Nanobody design against the DUF5640 domain-containing protein of Neptunitalea chrysea

The starting design is a 120-residue nanobody (VHH): QVQLQESGGGLVQAGGSLRLSCAASGSTSSINATGWYRQAPGKQRELLASINKAGNTNYADSVKDRFTISRDNAKNTVYLQINSLKPEDTAVYYCNSLVFTRGLSAEEYWGQGTQVTVSS

Its target is a DUF5640 domain-containing protein from Neptunitalea chrysea: MKKSIKYFCLIVMILIFRQGFSQQTTLQSFKAEIVGVWQSDEDAKYIIEFTDNGNRIDKYLGYSDTEYTYELTTGCDFEVVDGEDVKDIFLKTYENGSDSTCDIINNISTNNTLTTLSITGSNGKLYLFTKQ

The predicted pose of the binder on its target:
């Protein structure tokens, strides 16, 4: 009984450590992959560009661009509910440097030559973008 | 959430001028840009001019010498000054407001339109 509890605690600690390391690796991968120009699948006139120096540029055909800054982070919420936030990677967008919103990046994936960005907005809605 | 009302249209002789107004109500602080469009009978609706929150403007090449877009933030109103009017400017003029949600979507709101008729 003492040995079984000790090994169970050790296994749990190893799994928690591996989960945190995997999340950080995914965060770094998404930071590289998000850079570029993304067309909304819902509205082809709506485009978001992410630059490698932290700018987000929202574009709508025929209108002047809207500029934000952004970062990808695991720390959008100061109060974390156990189990719900352990895997989340957020797109954090700043207006005027201090106001921010967070959206959950579900995945950035490539099938054949098509690269897709899947995001859950703060309103719970799913948004899909295709890399141009 | 955003309601737009155009005004200022009417009948004008060629060479004349009009100022169209687009008054916004509702969640006006969320508006990222406002554009003016027109649609003549049998033609596609075309974007003429736009102005964003920062005050940056864009114009269609066909009108950039004669049309001027401007904004009065205190009145939540966007104007289109249309000068040197020609009979081919006869159309219904619409304003459109664009709301970018930082939730990754763009929403458009349209007014009902105002008729401009240019007689020769």
């Amino acid at each position: 009984m003492k040995k079984s509890i000790k090994y169970f605690c050790l296994i749990v600690m190893i799994l928690i450590f591996r989960q945190g390391f995997s999340q950080q690796t995914t965060l770094q991968s998404f930071k590289a992959e998000i850079v570029g120009v993304w067309q909304s699948d819902e509205d082809a006139k709506y485009i978001i560009e992410f630059t490698d120096n932290g700018n987000r540029i929202d574009k709508y055909l025929g209108y002047s661009d809207t500029e934000y800054t952004y970062e990808l982070t695991t720390g959008c919420d100061f109060e974390v509910v156990d189990g719900e936030d352990v895997k989340d990677i957020f797109l954090k967008t700043y207006e005027n440097g201090s106001d921010s919103t967070c959206d959950i990046i579900n995945n950035i994936s490539t099938n054949n030559t098509l690269t897709t960005l899947s995001i859950t907005g703060s309103n719970g809605k799913l948004y899909l973008f295709t890399k141009q | 959430q955003v309601q737009l009302q155009e005004s200022g249209g009417g009948l004008v002789q060629a060479g004349g001028s009009l100022r169209l107004s687009c008054a916004a109500s509702g969640s006006t602080s969320s508006i990222n840009a406002t554009g003016w469009y027109r649609q003549a009978p049998g033609k596609q609706r075309e974007l003429l001019a736009s102005i964003n929150k920062a005050g940056n403007t864009n114009y269609a090449d066909s009108v950039k010498d004669r049309f001027t877009i401007s904004r009065d933030n205190a009145k939540n109103t966007v104007y289109l000054q249309i000068n040197s009017l020609k009979p081919e400017d006869t159309a219904v003029y619409y304003c459109n407001s664009l709301v970018f949600t930082r939730g990754l979507s763009a929403e458009e709101y349209w007014g009902q339109g105002t008729q401009v008729t240019v007689s020769s």

Every structure and every shift in binding described here comes from computation, not from experiment. Residues are numbered sequentially along each chain, not by an antibody scheme.

The nanobody sits across several target strands and their neighbouring loops. Its CDR2 and nearby framework meet the target loop from G62 to D65, while binder Y37 and N96 hydrogen-bond to target Y63. CDR3 lies over the strands, with binder F100 against target Y46, D58, Y60 and T66, and binder L104 against target D103, I119, Y127 and F129. Binder K53 and R102 form salt bridges with target E95. All changes are made in the binder, and the starting design is the first running best.

Trial 1. Q: Is the variant with L to N at position 98 and R to Q at position 102 a predicted improvement over the running best? A: No, it is a predicted step backward. In CDR3, L98 lies against target Y60 and Y63, whereas the polar N98 keeps only Y63. Q102 hydrogen-bonds to target T101 but gives up the arginine's salt bridge with target E95 and its contact with Y68. Losing either the hydrophobic contact or the charge pair could be responsible. Neither change is kept.

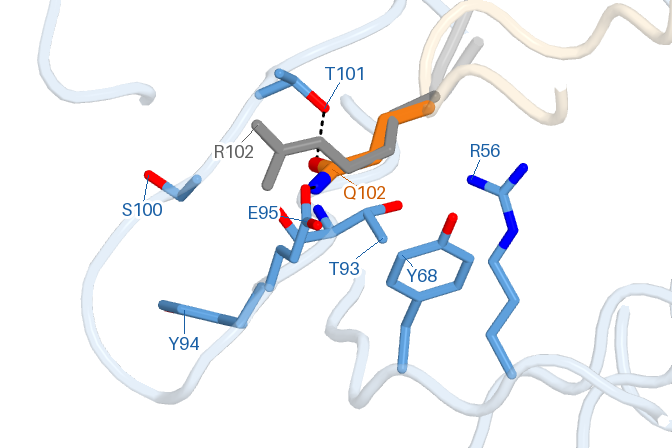
R to Q at position 102 near target Y68, T93, E95 and T101, with the old side chain gray, the new one orange and target residues blue. Dashes in these pictures mark polar contacts in a single prediction; the text follows the consensus of the predictions, so the two can differ.

Trial 2. Q: With S to N at position 50 and F to Y at position 100, in which direction does predicted binding move? A: There is no appreciable movement in the prediction. In CDR2, N50 does what serine does, hydrogen-bonding to the backbone of target G62 and resting on Y63. In CDR3, Y100 keeps the phenylalanine's contact with target D58 but loses Y46, Y60 and T66. The contacts do not explain why that loss costs so little. The running best stands.

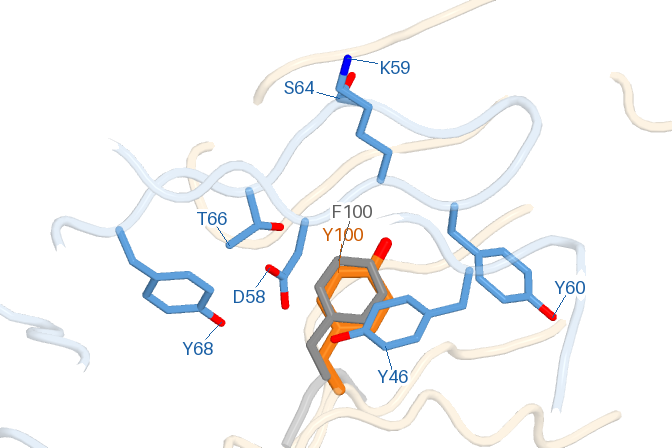
F to Y at position 100, with target Y46, D58, Y60 and T66.

Trial 3. Q: Evaluate S to T at position 50 with E to Y at position 108: is the predicted binder better, worse or equivalent? A: Worse, as predicted. The variant cannot be placed reliably on the target, so its contacts are unknown. In the running best, S50 sits against target G62 and Y63, and E108 in CDR3 pairs with target K45 and hydrogen-bonds to Y60. A branched threonine or a bulky tyrosine may fit poorly beside these residues. Both changes are dropped.

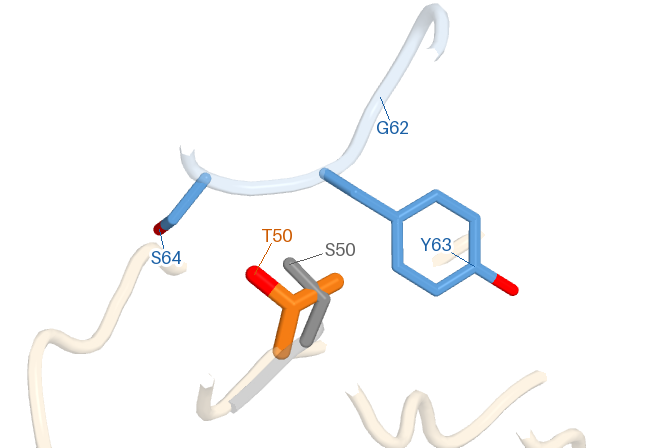
S to T at position 50, with target G62, Y63 and S64.

Trial 4. Q: What do T to E at position 101 and G to R at position 103 do to predicted affinity? A: They raise it in the prediction. Binder T101 only grazes target Y46 and R56, and the backbone of G103 hydrogen-bonds to target Y127. Neither new CDR3 residue holds a steady contact in this model, so the contacts leave the gain unexplained. Both changes are carried into the new running best.

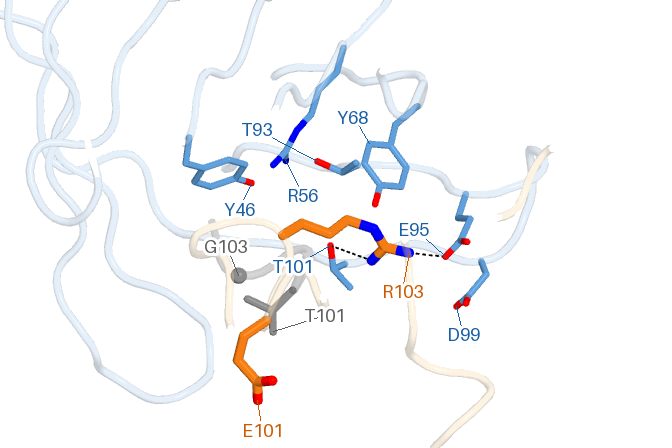
T to E at position 101 and G to R at position 103, with target Y46, R56, Y68, E95 and D99.

Trial 5. Q: Classify the predicted effect of G to A at position 35 and E to L at position 108: enhancing, neutral or detrimental? A: Strongly enhancing, by prediction. In CDR1, the added methyl group of A35 rests on target Y63, which glycine hardly reaches. L108 gives up the salt bridge with target K45 and the hydrogen bond to Y60 but still lies against Y60. Nonpolar side chains plausibly suit these two rings, though the credit cannot be divided. Elsewhere, binder N32 gains a hydrogen bond to target Y68, and binder S50 bonds to target S64 as N58 lets go of it. This variant becomes the running best.

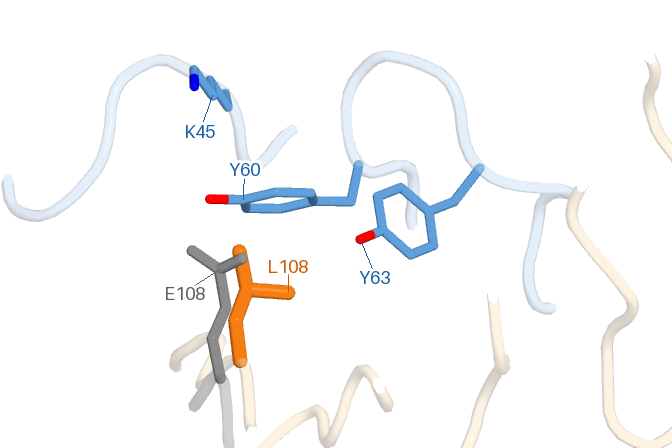
E to L at position 108, with target K45, Y60 and Y63.

Trial 6. Q: Could A to K at position 35 and A to Y at position 106 cost the binder some of its predicted grip? A: Yes, the modelled grip loosens greatly, and no dependable pose emerges. A35 sits against target Y63, and A106 in CDR3 against target Y46 and Y60. Both changes put a large side chain where a methyl group already reaches the target, so crowding is a likely cause. Both alanines stay.

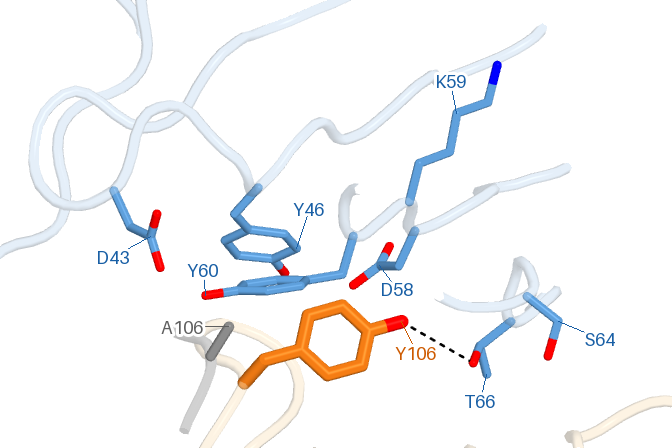
A to Y at position 106, with target Y46, D58 and Y60.

Trial 7. Q: Is the variant with N to E at position 52 and L to Y at position 104 expected to improve on the running best? A: No, the prediction is a large step backward. The binding mode is uncertain, leaving only the old contacts as clues. N52 in CDR2 touches target S64 and hydrogen-bonds to the backbone of D65, where glutamate would bring a like charge and no side-chain donor. L104 occupies a largely hydrophobic patch at target I119, Y127 and F129 that may be too tight for tyrosine. Neither change is kept.

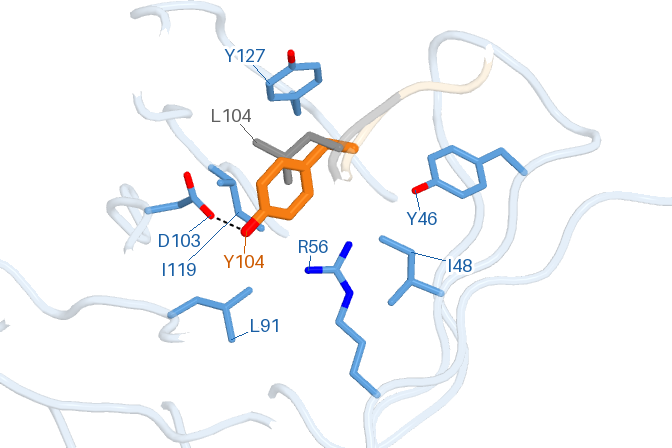
L to Y at position 104, with target I48, D103, I119 and Y127.

Trial 8. Q: For A to G at position 35 and R to G at position 103, which way does predicted binding go? A: Sharply downward in the prediction. Both changes restore starting residues. In the running best as now modelled, R103 is well engaged: it forms salt bridges with target E95 and D99, lies along target Y68, T93 and T101, and hydrogen-bonds through its backbone to target Y46 and R56. G103 offers just a backbone bond to target Y127, and G35 scarcely meets target Y63. The result suggests that at least one of A35 and R103 matters greatly, and both remain.

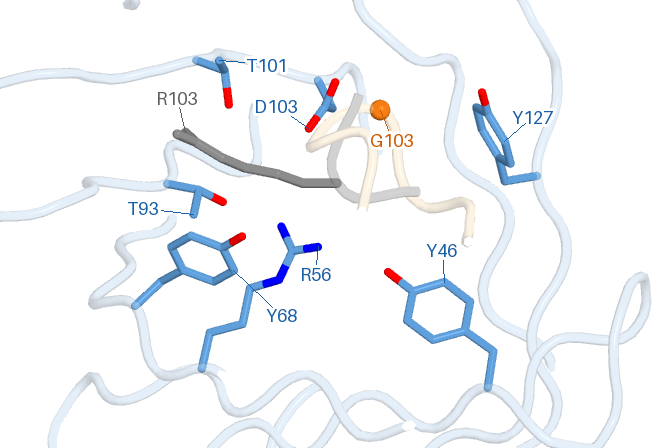
R to G at position 103, with target Y46, R56, Y68, T93, T101 and Y127.

Trial 9. Q: Evaluate R to N at position 102 with L to I at position 108: better, worse or equivalent in predicted binding? A: A worse binder is predicted. R102 now hydrogen-bonds to target S122 and touches N123, and the shorter N102 keeps only N123. I108 retains target Y60 and adds Y63, so the lost hydrogen bond is the more visible suspect, although isoleucine's different branching may also count. The running best stands.

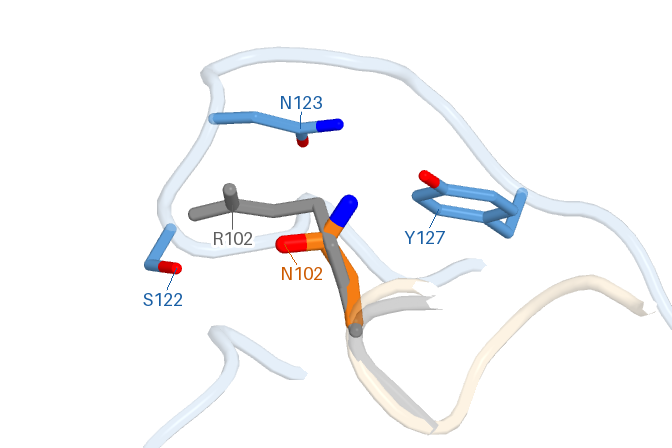
R to N at position 102, with target S122, N123 and Y127.

Trial 10. Q: What happens to predicted affinity with R to S at position 103 and S to E at position 105? A: It is predicted to fall. S103 only brushes target Y46 and R56, without the arginine's reach to E95 and D99. In CDR3, S105 makes little contact, while E105 gains a salt bridge with target K125 and rests on Y127 but sits close to the like charge of target E42. The new charge pair apparently cannot offset the lost arginine and the possible repulsion. Both changes are dropped.

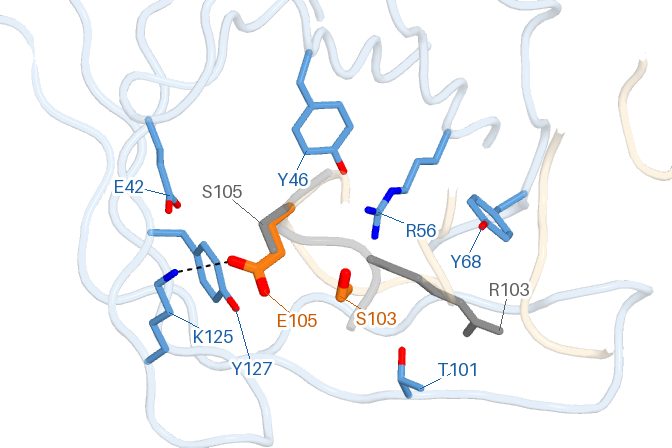
R to S at position 103 and S to E at position 105, with target E42, Y46, R56, K125 and Y127.

Trial 11. Q: Are N to V at position 32 and N to R at position 96 predicted to be enhancing, neutral or detrimental? A: Detrimental, in the prediction. N32 in CDR1 hydrogen-bonds to target Y68, which valine's side chain cannot do, and V32 leans on target T66 instead. N96 in CDR3 hydrogen-bonds to target Y63, which the longer R96 hardly contacts. Binder Y37 also stops resting against Y63. Short amides seem well matched to these tyrosines, and both asparagines stay.

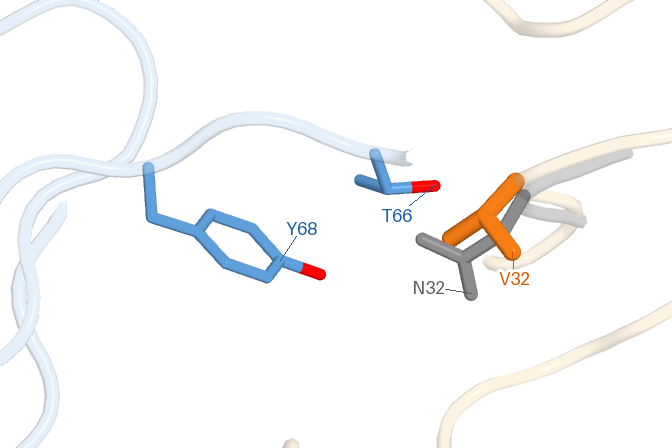
N to V at position 32, with target T66 and Y68.

Trial 12. Q: Could R to T at position 102 and R to W at position 103 weaken the predicted grip? A: Yes, the computed grip loosens a great deal. T102 still touches target N123 and trades a hydrogen bond to S122 for one to Y127. W103 preserves the backbone bonds and the contact with target Y68, T93 and T101, but loses the salt bridges to E95 and D99 and a hydrogen bond to target T101. This suggests that bulk cannot replace positive charge here, although the change at 102 may contribute. Both arginines remain.

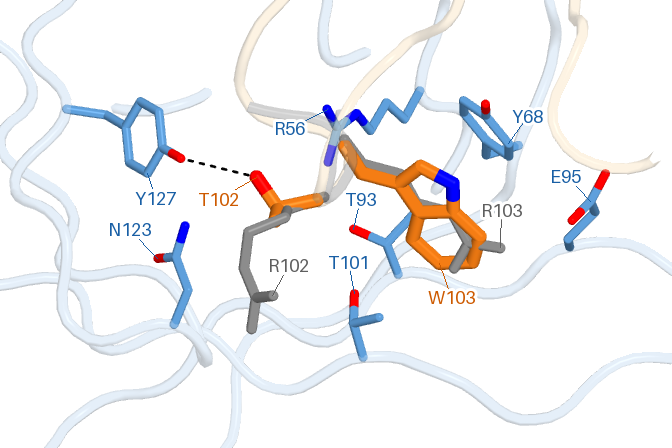
R to T at position 102 and R to W at position 103, with target Y68, E95, T101, N123 and Y127.

Trial 13. Q: Does N to S at position 32 with L to W at position 98 give a predicted improvement over the running best? A: No, a large step backward is predicted, and the model settles on no trustworthy placement. Serine may be too short to keep the hydrogen bond from N32 to target Y68, and tryptophan may overfill the space L98 occupies against target Y60 and Y63. Neither change is kept.

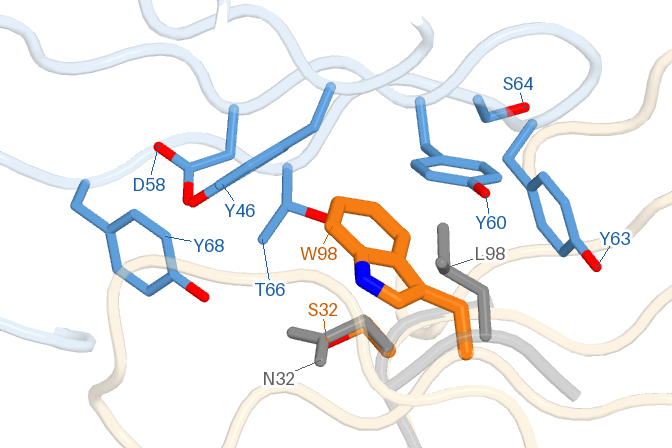
N to S at position 32 and L to W at position 98, with target Y60, Y63, T66 and Y68.

Trial 14. Q: With T to N at position 34 and S to A at position 105, in which direction does predicted binding move? A: Upward, with improved binding predicted. Position 34 in CDR1 has no lasting target contact before or after, and A105, like serine, only skims target E42, Y46 and Y127. Binder N96 settles against target Y63, while R103 loses its hydrogen bond to target T101. These small shifts do not clearly explain the gain. Both changes join the running best.

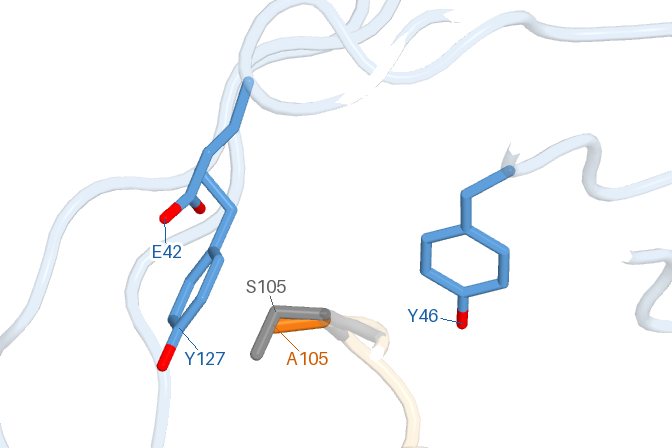
S to A at position 105, with target E42, Y46 and Y127.

Trial 15. Q: Evaluate R to F at position 103 with L to F at position 108: is the predicted binder better, worse or equivalent? A: Far worse, by prediction. F103 leaves the arginine's site at target E95 and D99, instead touching target N123 and bonding through its backbone to Y127. F108 keeps target Y60 and adds Y63, while binder A106 loses target Y46. The vacated acidic site is the likeliest cause, though the larger ring at 108 may share the blame. Both changes are dropped.

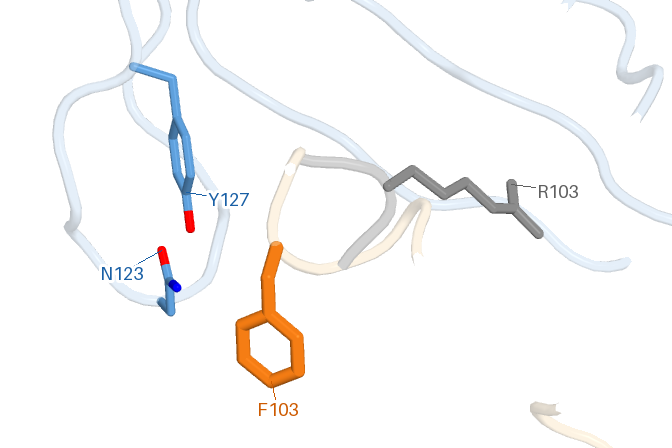
R to F at position 103, with target N123 and Y127 and the old binder laid onto the new pose.

The overall best is the design from trial 14: QVQLQESGGGLVQAGGSLRLSCAASGSTSSINANAWYRQAPGKQRELLASINKAGNTNYADSVKDRFTISRDNAKNTVYLQINSLKPEDTAVYYCNSLVFERRLAAELYWGQGTQVTVSS

It carries N34, A35, E101, R103, A105 and L108. Its modelled interface is confident, and it is predicted to bind far better than the start.

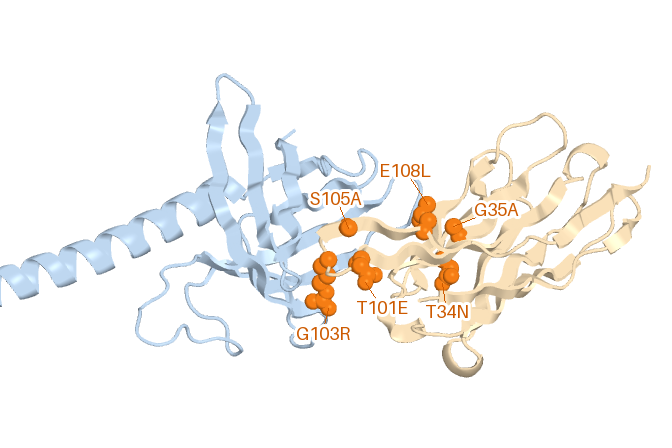
The whole final complex, with the target pale blue, the binder pale orange and the side chains that differ from the start as orange spheres.

What does this target want from a binder? Because the changes come in pairs, preferences at single positions are inferences. Around target Y60 and Y63, the predictions favor small to medium nonpolar side chains, namely binder A35, L98, A106 and L108, with binder Y37 and N96 hydrogen-bonding to Y63. At target E95 and D99 they favor a long, positive side chain, supplied by binder R103. Every variant that replaces it, or the neighbouring R102, is predicted to bind worse.

The favored design also keeps binder L104 on the patch at target I119, Y127 and F129, and short polar residues at 32, 50 and 52 for target Y68, S64 and D65. Binder F100 contacts target Y46, D58, Y60 and T66, although tyrosine there appears tolerable alongside N50. The predictions argue against bulky replacements at 35, 96, 98, 104, 106 and 108, and against acidic residues at 52 and 105, near target D65 and E42.